# Side-chain changes in a minibinder against a Mov34/MPN/PAD-1 family protein

Target, a Mov34/MPN/PAD-1 family protein from Alicyclobacillus: MPTWNLILSSEAPEWWGPPLAAEAAQWADTCWPDEALGWFCRTRAGQVVFRSIRVEATPYHFSIRPSDLVDWAYHLHDAGECVLASFHSHPMGGDSFSCADRRLALWAPWHVLFVSSPGGWVLRFARTTKT

Starting minibinder: MSLLERIERAVSRIQERIDEIKRELGLEGAEVHLRERDGVVIAVIETRDGELLMLRGLVTDEYPDEVRLVPFASDDPEDAVFIIDLETGELRAA

Predicted complex (target, then binder):
Amino acid sequence: MPTWNLILSSEAPEWWGPPLAAEAAQWADTCWPDEALGWFCRTRAGQVVFRSIRVEATPYHFSIRPSDLVDWAYHLHDAGECVLASFHSHPMGGDSFSCADRRLALWAPWHVLFVSSPGGWVLRFARTTKT
Amino acid sequence: MSLLERIERAVSRIQERIDEIKRELGLEGAEVHLRERDGVVIAVIETRDGELLMLRGLVTDEYPDEVRLVPFASDDPEDAVFIIDLETGELRAA
């Protein structure tokens, strides 16, 4: 079975832009000081939107039940939406995806991380690749 | 039997035997959530180590008797992690 990894990208996804960054930042601020989780999705109409996900979280960790992920996947399917990227935040800093973040590899083709810094949120992008 | 009925039957058979299948696939202690609705198959598997496998079923002309469980990260049926055999109702590693 191939290994799937998160590979840092110097480029943003082509659909990325300031309105989406603002929505994700607002959600990360709402969840402060805990990690925030969400998804960037393409709607049936072709629009890219941010979908916040309420999860159990701490400043260093989030957890989500597999059954809740299944329910969420069917909700996206019913709406005709597809996942473009995962999103989460590191409110305690740490400027890259951790070993624990590798669990996100299968969730989406892109991954967006907001890392807390004195100046606000610093963005990191990664792609899922097969090795 | 329609494709949808074949998928529903296969998934039902797998769910009935899930504990045996987990042992066969080396998924002891994993939490396996395999669901089917109107031919749409979703699987989320949490391993003992805390990895979350986020998989969706694909049926293609190249593999007409299989539902290939492919990561949400991929659109390629060759990236399947598991395969549901629609003729036998078995779940196997890809």

All structures and binding outcomes here were computed, and none was measured in the lab.

## Trial 1: p.Glu36Gln, p.Leu52Phe, p.Leu55Glu

Together, the binder changes p.Glu36Gln, p.Leu52Phe and p.Leu55Glu were expected to weaken the complex greatly. Leu52, on the binder's third strand, had rested against target Trp107, and Glu36 had made a backbone hydrogen bond to target Tyr74. The variant could not be placed reliably, so the cause stayed unclear. The starting design remained the running best.

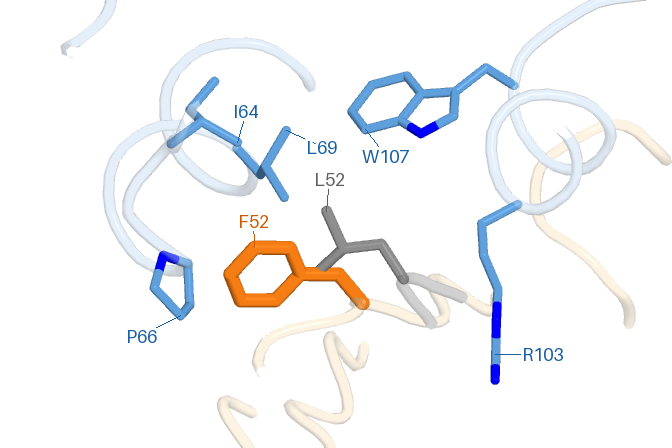
Binder p.Leu52Phe near target Leu69 and Trp107, with the old side chain gray, the new one orange and target residues blue. Each close-up shows one of several predicted models, with close polar atoms joined by dashes; the text goes by what most predictions agree on, which may be fewer bonds.

## Trial 2: p.Arg37Ile, p.Val44Arg, p.Met54Ile

A quick pass on p.Arg37Ile, p.Val44Arg and p.Met54Ile predicted much poorer binding, with no dependable pose. The binder gave up Arg37's salt bridge to target Asp78 and put a long, charged side chain where Val44 had met target Pro66, Leu69 and Val70. Either could have been costly.

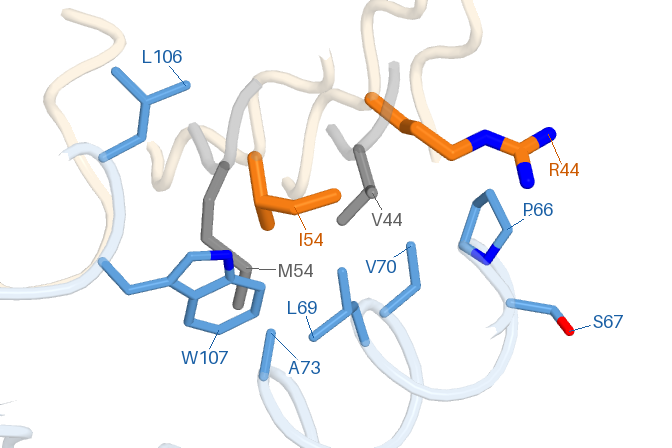
Binder p.Met54Ile and p.Val44Arg near target Pro66, Leu69, Val70 and Trp107.

## Trial 3: p.Arg35Pro, p.Leu52Val, p.Leu55Ile

According to the structural model, p.Arg35Pro, p.Leu52Val and p.Leu55Ile sharply decreased binding and left the pose uncertain. Arg35, on the binder's first strand, had lain against target Val70 and Tyr74 and paired with target Asp71. Proline has neither the charge nor a backbone NH, so it may have disturbed both interface and strand.

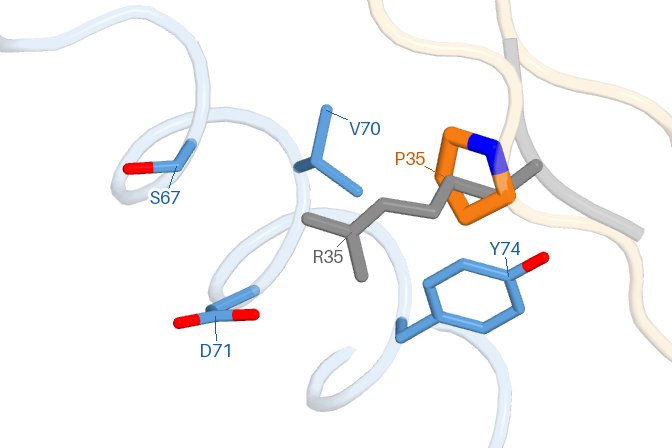
Binder p.Arg35Pro near target Val70, Asp71 and Tyr74.

## Trial 4: p.Glu51Ala, p.Leu52Glu, p.Leu53Phe

Binding was computed for p.Glu51Ala, p.Leu52Glu and p.Leu53Phe, which hurt it. On the binder's third strand, Ala51 lost a faint contact with target Arg103, Glu52 met that arginine instead of target Trp107, and Phe53 stayed on target Leu106. Binder Met54 also left target Leu69, suggesting a loss of hydrophobic packing.

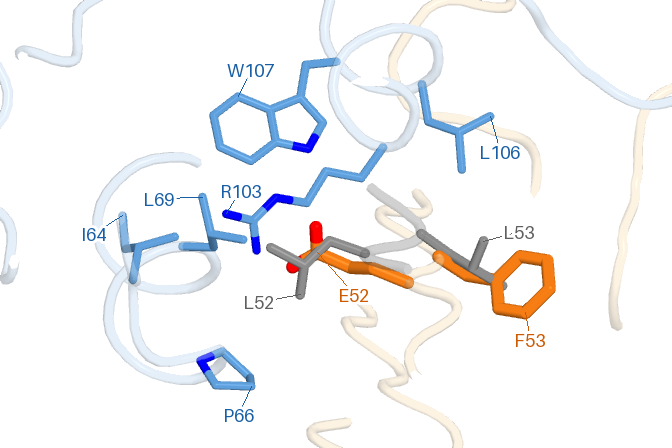
Binder p.Leu52Glu and p.Leu53Phe near target Arg103, Leu106 and Trp107.

## Trial 5: p.Arg37His, p.Leu52Tyr, p.Asp79Glu

p.Arg37His, p.Leu52Tyr and p.Asp79Glu: a much worse predicted binder. Binder Tyr52 reached target Ile64, Pro66, Leu69 and Arg103 and hydrogen-bonded to the Ile64 backbone. However, binder positions 37 and 79 lost their salt bridges to target Asp78 and Lys130, and binder Phe72 left target Trp107. Those losses apparently outweighed the new contacts.

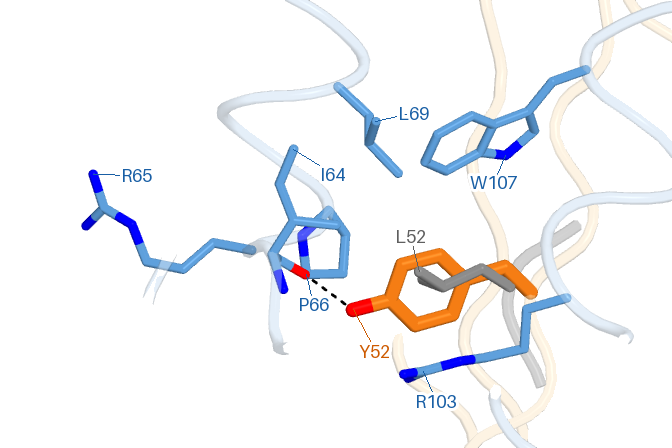
Binder p.Leu52Tyr near target Ile64, Pro66, Leu69 and Arg103.

## Trial 6: p.Glu46Lys, p.Met54Leu, p.Leu55Tyr

Introduced into the binder, p.Glu46Lys, p.Met54Leu and p.Leu55Tyr improved the predicted affinity, and all were carried forward in the new running best. Binder Lys46 stayed on target Pro66, Leu54 kept target Leu69 and Trp107 but not Trp39, and Tyr55 brushed target Leu106.

Binder Glu51 and Leu53 now packed against target Arg103, although binder Leu52 left target Trp107 and binder Ala73 lost some packing. Leucine is less flexible than methionine and may have helped seat the third strand, but no single change could be credited.

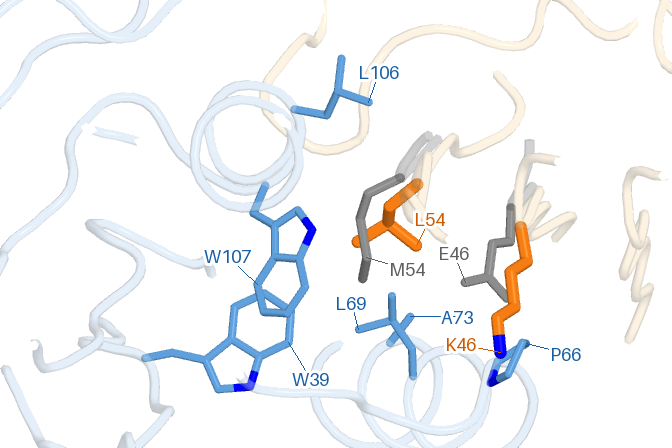
Binder p.Met54Leu and p.Glu46Lys near target Trp39, Pro66, Leu69 and Trp107.

## Trial 7: p.Glu31Arg, p.Arg35Asn, p.Phe72Leu

The combination of p.Glu31Arg, p.Arg35Asn and p.Phe72Leu was expected to weaken the complex substantially. Binder Asn35 preserved the arginine's contacts, and Arg31 lost only a marginal one with target Pro66. In a binder loop, Leu72 kept target Trp107 but traded target Trp39 and Ala73 for Trp72. The smaller side chain probably filled this aromatic pocket less well.

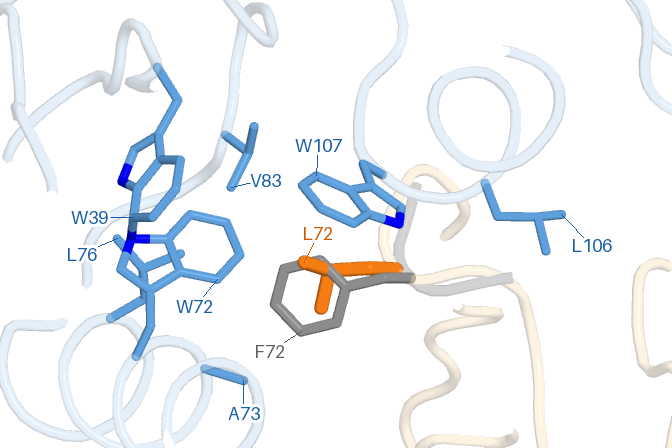
Binder p.Phe72Leu near target Trp39, Trp72, Ala73 and Trp107.

## Trial 8: p.Leu52Pro, p.Tyr55Leu, p.Gly89Ala

A first look at p.Leu52Pro, p.Tyr55Leu and p.Gly89Ala predicted poorer binding. Binder Pro52 retained target Ile64 and Leu69 and added a backbone hydrogen bond to target Trp107. The reversion to Leu55 lost a light touch on target Leu106, binder Ser74 left target Trp4, and Ala89 made no lasting contact. These mixed shifts did not clearly explain the decline.

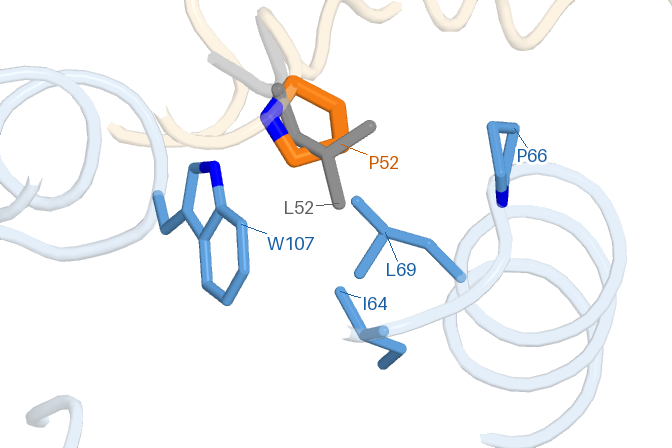
Binder p.Leu52Pro near target Ile64, Leu69 and Trp107.

## Trial 9: p.Val44Ser, p.Leu52Ala, p.Val81Phe

In the structural model, p.Val44Ser, p.Leu52Ala and p.Val81Phe increased binding, and this variant became the running best. Binder Ser44 kept target Pro66 and Leu69 but released Val70. Ala52 exchanged packing on target Ile64 and Leu69 for a backbone hydrogen bond to target Trp107. On the fifth strand, Phe81 met target Trp4, where valine had touched Met1.

Binder Glu31 and His33 gained packing along the target helix from Pro66 to Val70, while binder Glu36 lost its bond to target Tyr74. Smaller side chains may have let the sheet settle against that helix, or the new aromatic contact may have mattered more.

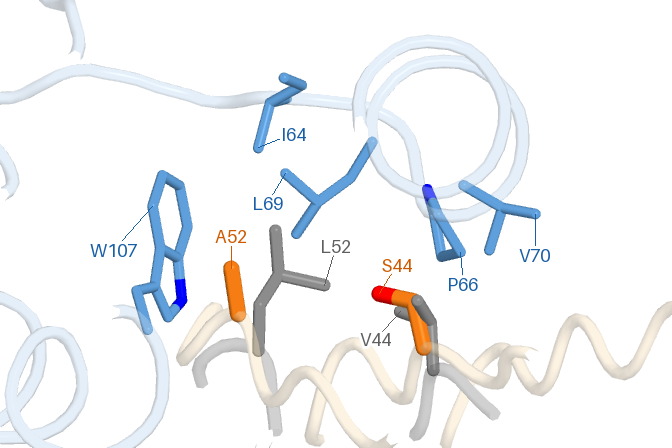
Binder p.Leu52Ala and p.Val44Ser near target Pro66, Leu69, Val70 and Trp107.

## Trial 10: p.Arg37Tyr, p.Phe72Leu, p.Ala73Thr

Binding was modelled for p.Arg37Tyr, p.Phe72Leu and p.Ala73Thr, which hurt it badly. Binder Tyr37 still touched target Tyr74 but could not replace the salt bridge to target Asp78. Leu72 lost target Trp39, Ala73 and Val83, and Thr73 lost the backbone hydrogen bond to target Leu106. Several anchors thus loosened at once.

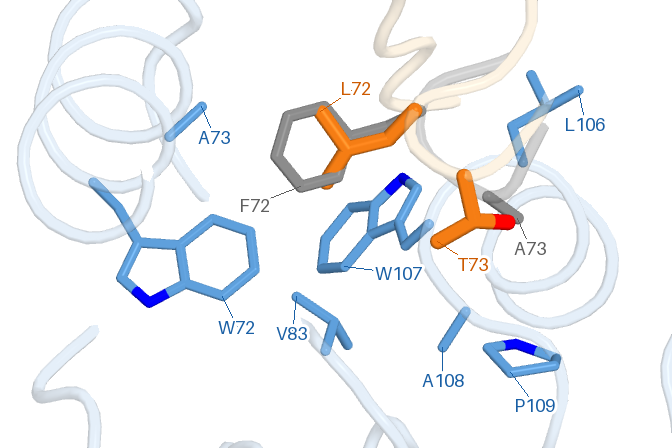
Binder p.Phe72Leu and p.Ala73Thr near target Val83, Leu106, Trp107 and Ala108.

## Trial 11: p.Leu53Tyr, p.Phe72Leu, p.Ala94Ile

p.Leu53Tyr, p.Phe72Leu and p.Ala94Ile: a far weaker binder by prediction. Binder Tyr53 still lay on target Arg103 and Leu106, and Ile94 still only grazed target Met1. Leu72 kept its backbone bond to target Leu106 but lost all the pocket packing, making the missing ring the likeliest cause.

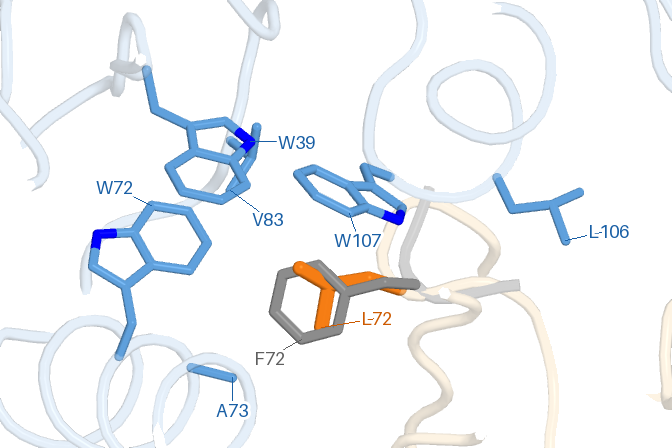
Binder p.Phe72Leu near target Trp39, Ala73, Val83 and Trp107.

## Trial 12: p.Val40Leu, p.Val41Ile, p.Ile42Glu

With p.Val40Leu, p.Val41Ile and p.Ile42Glu on the binder's second strand, predicted affinity was severely compromised and no credible pose emerged. Val40 had touched target Tyr74 and His77, while Ile42 had covered target Val70, Ala73 and Tyr74. Burying glutamate against that nonpolar helix face would probably be expensive.

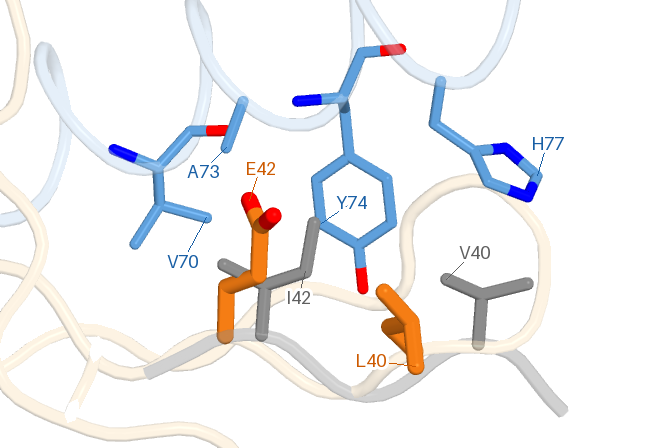
Binder p.Ile42Glu and p.Val40Leu, laid onto the earlier design's pose, near target Val70, Ala73, Tyr74 and His77.

## Trial 13: p.Val40Ile, p.Pro71Val, p.Phe72Met

Together, p.Val40Ile, p.Pro71Val and p.Phe72Met were expected to weaken the complex greatly, and the pose was unresolved. Binder Pro71 had sat against target Trp4 and Leu106, just before Phe72. Losing both proline's rigidity and the flat aromatic ring may have unsettled this loop.

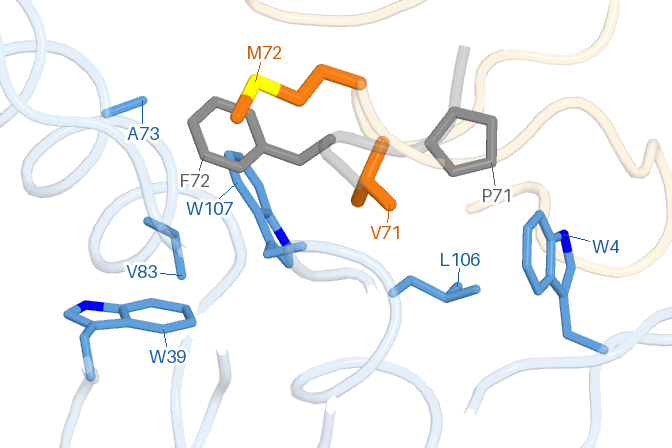
Binder p.Phe72Met and p.Pro71Val near target Trp4, Trp39, Leu106 and Trp107.

## Trial 14: p.Arg37Trp, p.Ala43Met, p.Ser44Tyr

A quick pass on p.Arg37Trp, p.Ala43Met and p.Ser44Tyr predicted a large loss of binding, without a trustworthy pose. Binder Ser44 had fitted against target Pro66 and Leu69, where tyrosine, like arginine earlier, may have been too big. Both variants also removed binder Arg37, so crowding remained only one explanation.

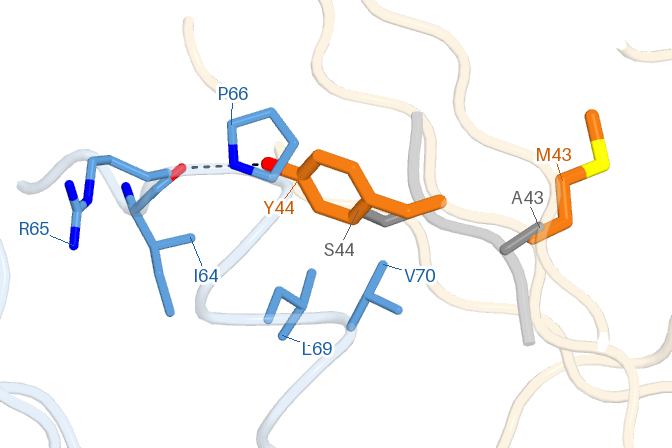
Binder p.Ser44Tyr and p.Ala43Met near target Pro66, Leu69 and Val70.

## Trial 15: p.Ala43Ile, p.Glu51Met, p.Ala52Arg

According to the model, p.Ala43Ile, p.Glu51Met and p.Ala52Arg strongly decreased binding. Binder Met51 preserved packing on target Ala100 and Arg103 but lost glutamate's salt bridge to the latter. Arg52 reached target Ile64, perhaps placing its charge unfavorably near Arg103. Binder Leu54 and Phe72 also lost target Trp39 and Val83, respectively.

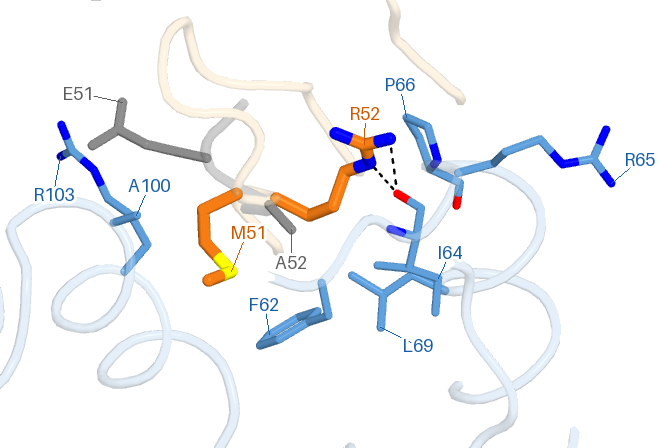
Binder p.Ala52Arg and p.Glu51Met near target Ile64, Ala100 and Arg103.

## Trial 16: p.Arg37Gly, p.Ala43Val, p.Glu51Gln

Binding was computed for p.Arg37Gly, p.Ala43Val and p.Glu51Gln, which hurt it greatly. Binder Gly37 hardly reached target Tyr74, and neutral Gln51 left target Arg103 for Phe62. Val43, like alanine, only skimmed target Val70. Losing the salt bridges to target Asp78 and Arg103 seemed the best explanation.

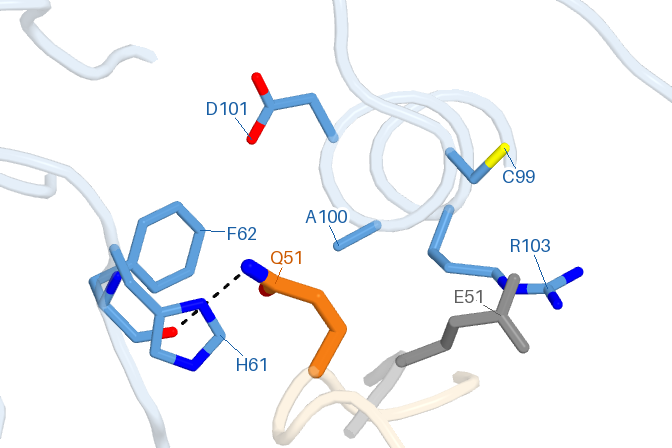
Binder p.Glu51Gln near target Phe62, Ala100 and Arg103.

## Trial 17: p.Lys46Met, p.Glu51Gln, p.Phe81Leu

p.Lys46Met, p.Glu51Gln and p.Phe81Leu: a worse predicted binder. Binder Met46 could not make lysine's hydrogen bond to target Ser63, and Leu81 lost target Trp4. Gln51 traded the salt bridge to target Arg103 for a hydrogen bond to the target Phe62 backbone. The drop was milder than in the previous trial, possibly because binder Arg37 survived.

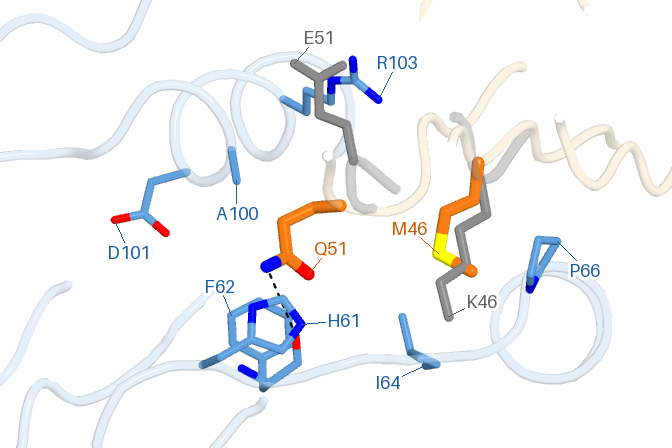
Binder p.Glu51Gln and p.Lys46Met near target Phe62, Pro66 and Arg103.

## Trial 18: p.Arg37Tyr, p.Ala43Tyr, p.Pro71Tyr

Introduced into the binder, p.Arg37Tyr, p.Ala43Tyr and p.Pro71Tyr gave a much lower predicted affinity and no settled pose. Tyrosine could not supply the charge facing target Asp78, and the rings replacing the binder's compact Ala43 and Pro71 may have strained its fold or the interface.

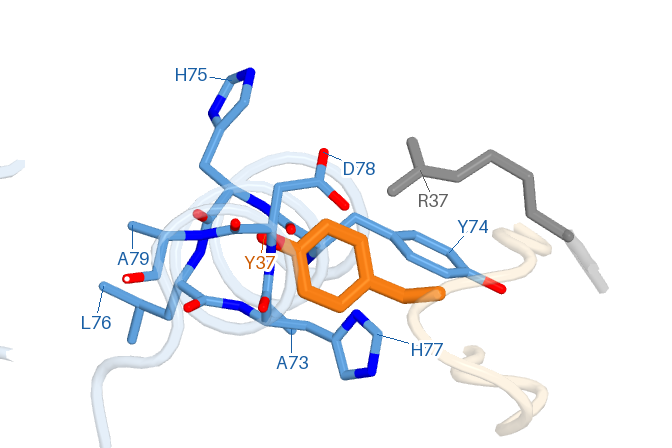
Binder p.Arg37Tyr, laid onto the earlier design's pose, near target Tyr74, His77 and Asp78.

## Trial 19: p.Glu31Val, p.Ala52Phe, p.Phe72Ile

The changes p.Glu31Val, p.Ala52Phe and p.Phe72Ile were expected to weaken the complex considerably. Binder Val31 stayed on target Pro66, and Phe52 added packing on target Phe62, Ser63 and Ile64. Ile72, however, lost target Trp39, Ala73 and Val83. Extra contact at position 52 apparently could not compensate for an underfilled pocket.

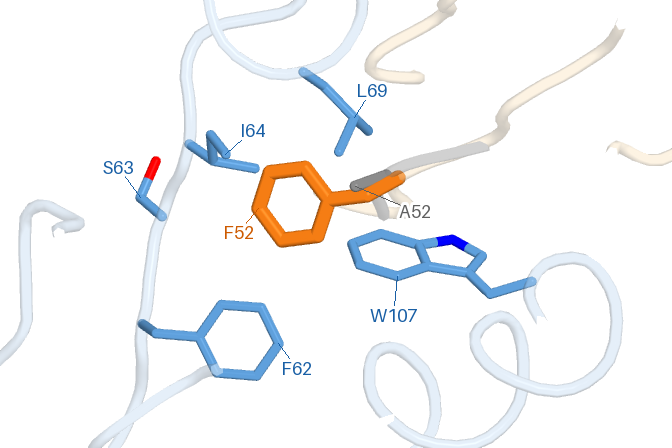
Binder p.Ala52Phe near target Phe62, Ser63, Ile64 and Trp107.

## The final design

The overall best came from trial 9 and carried p.Val44Ser, p.Glu46Lys, p.Leu52Ala, p.Met54Leu, p.Leu55Tyr and p.Val81Phe. It was predicted to bind far better than the starting design, with a confidently modelled interface.

Final sequence: MSLLERIERAVSRIQERIDEIKRELGLEGAEVHLRERDGVVIASIKTRDGEALLYRGLVTDEYPDEVRLVPFASDDPEDAFFIIDLETGELRAA

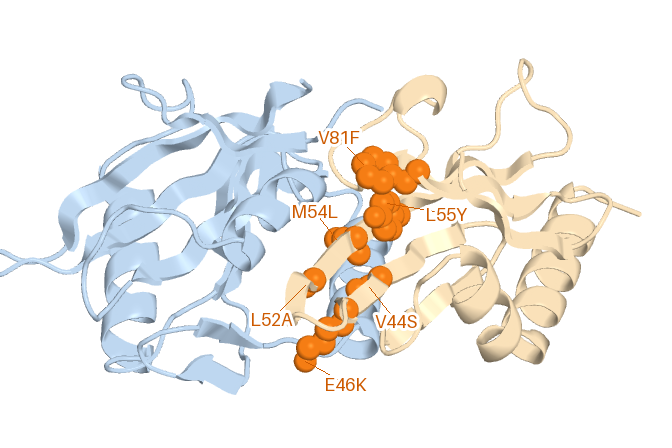
The final complex, with the target pale blue, the binder pale orange and side chains that differ from the start as orange spheres.

## What this target wants from a binder

Because changes always came in groups, these preferences were inferred. The predictions favored a hydrophobic core, with binder Phe72 against target Trp39, Ala73, Val83 and Trp107, Leu54 alongside it, and binder Val40 and Ile42 on the helix carrying target Tyr74. Binder Pro71 and Phe81 covered target Trp4, while backbone hydrogen bonds tied binder Ala52, Phe72 and Ala73 to target Leu106 and Trp107.

Around that core, they favored complementary charges: binder Arg35 with target Asp71, Arg37 with Asp78, Glu51 with Arg103, and Asp79 with Lys130. Small side chains appeared to suit binder positions 43, 44 and 52, and lysine at 46 offered a hydrogen bond to target Ser63.

The clearest things to avoid were replacing binder Phe72 or Arg37, since every variant that did so was predicted to bind far worse. The predictions also disfavored variants that neutralized binder Glu51, put a charge at position 42, or added bulk at 43, 44 or 52, even when that bulk made new contacts.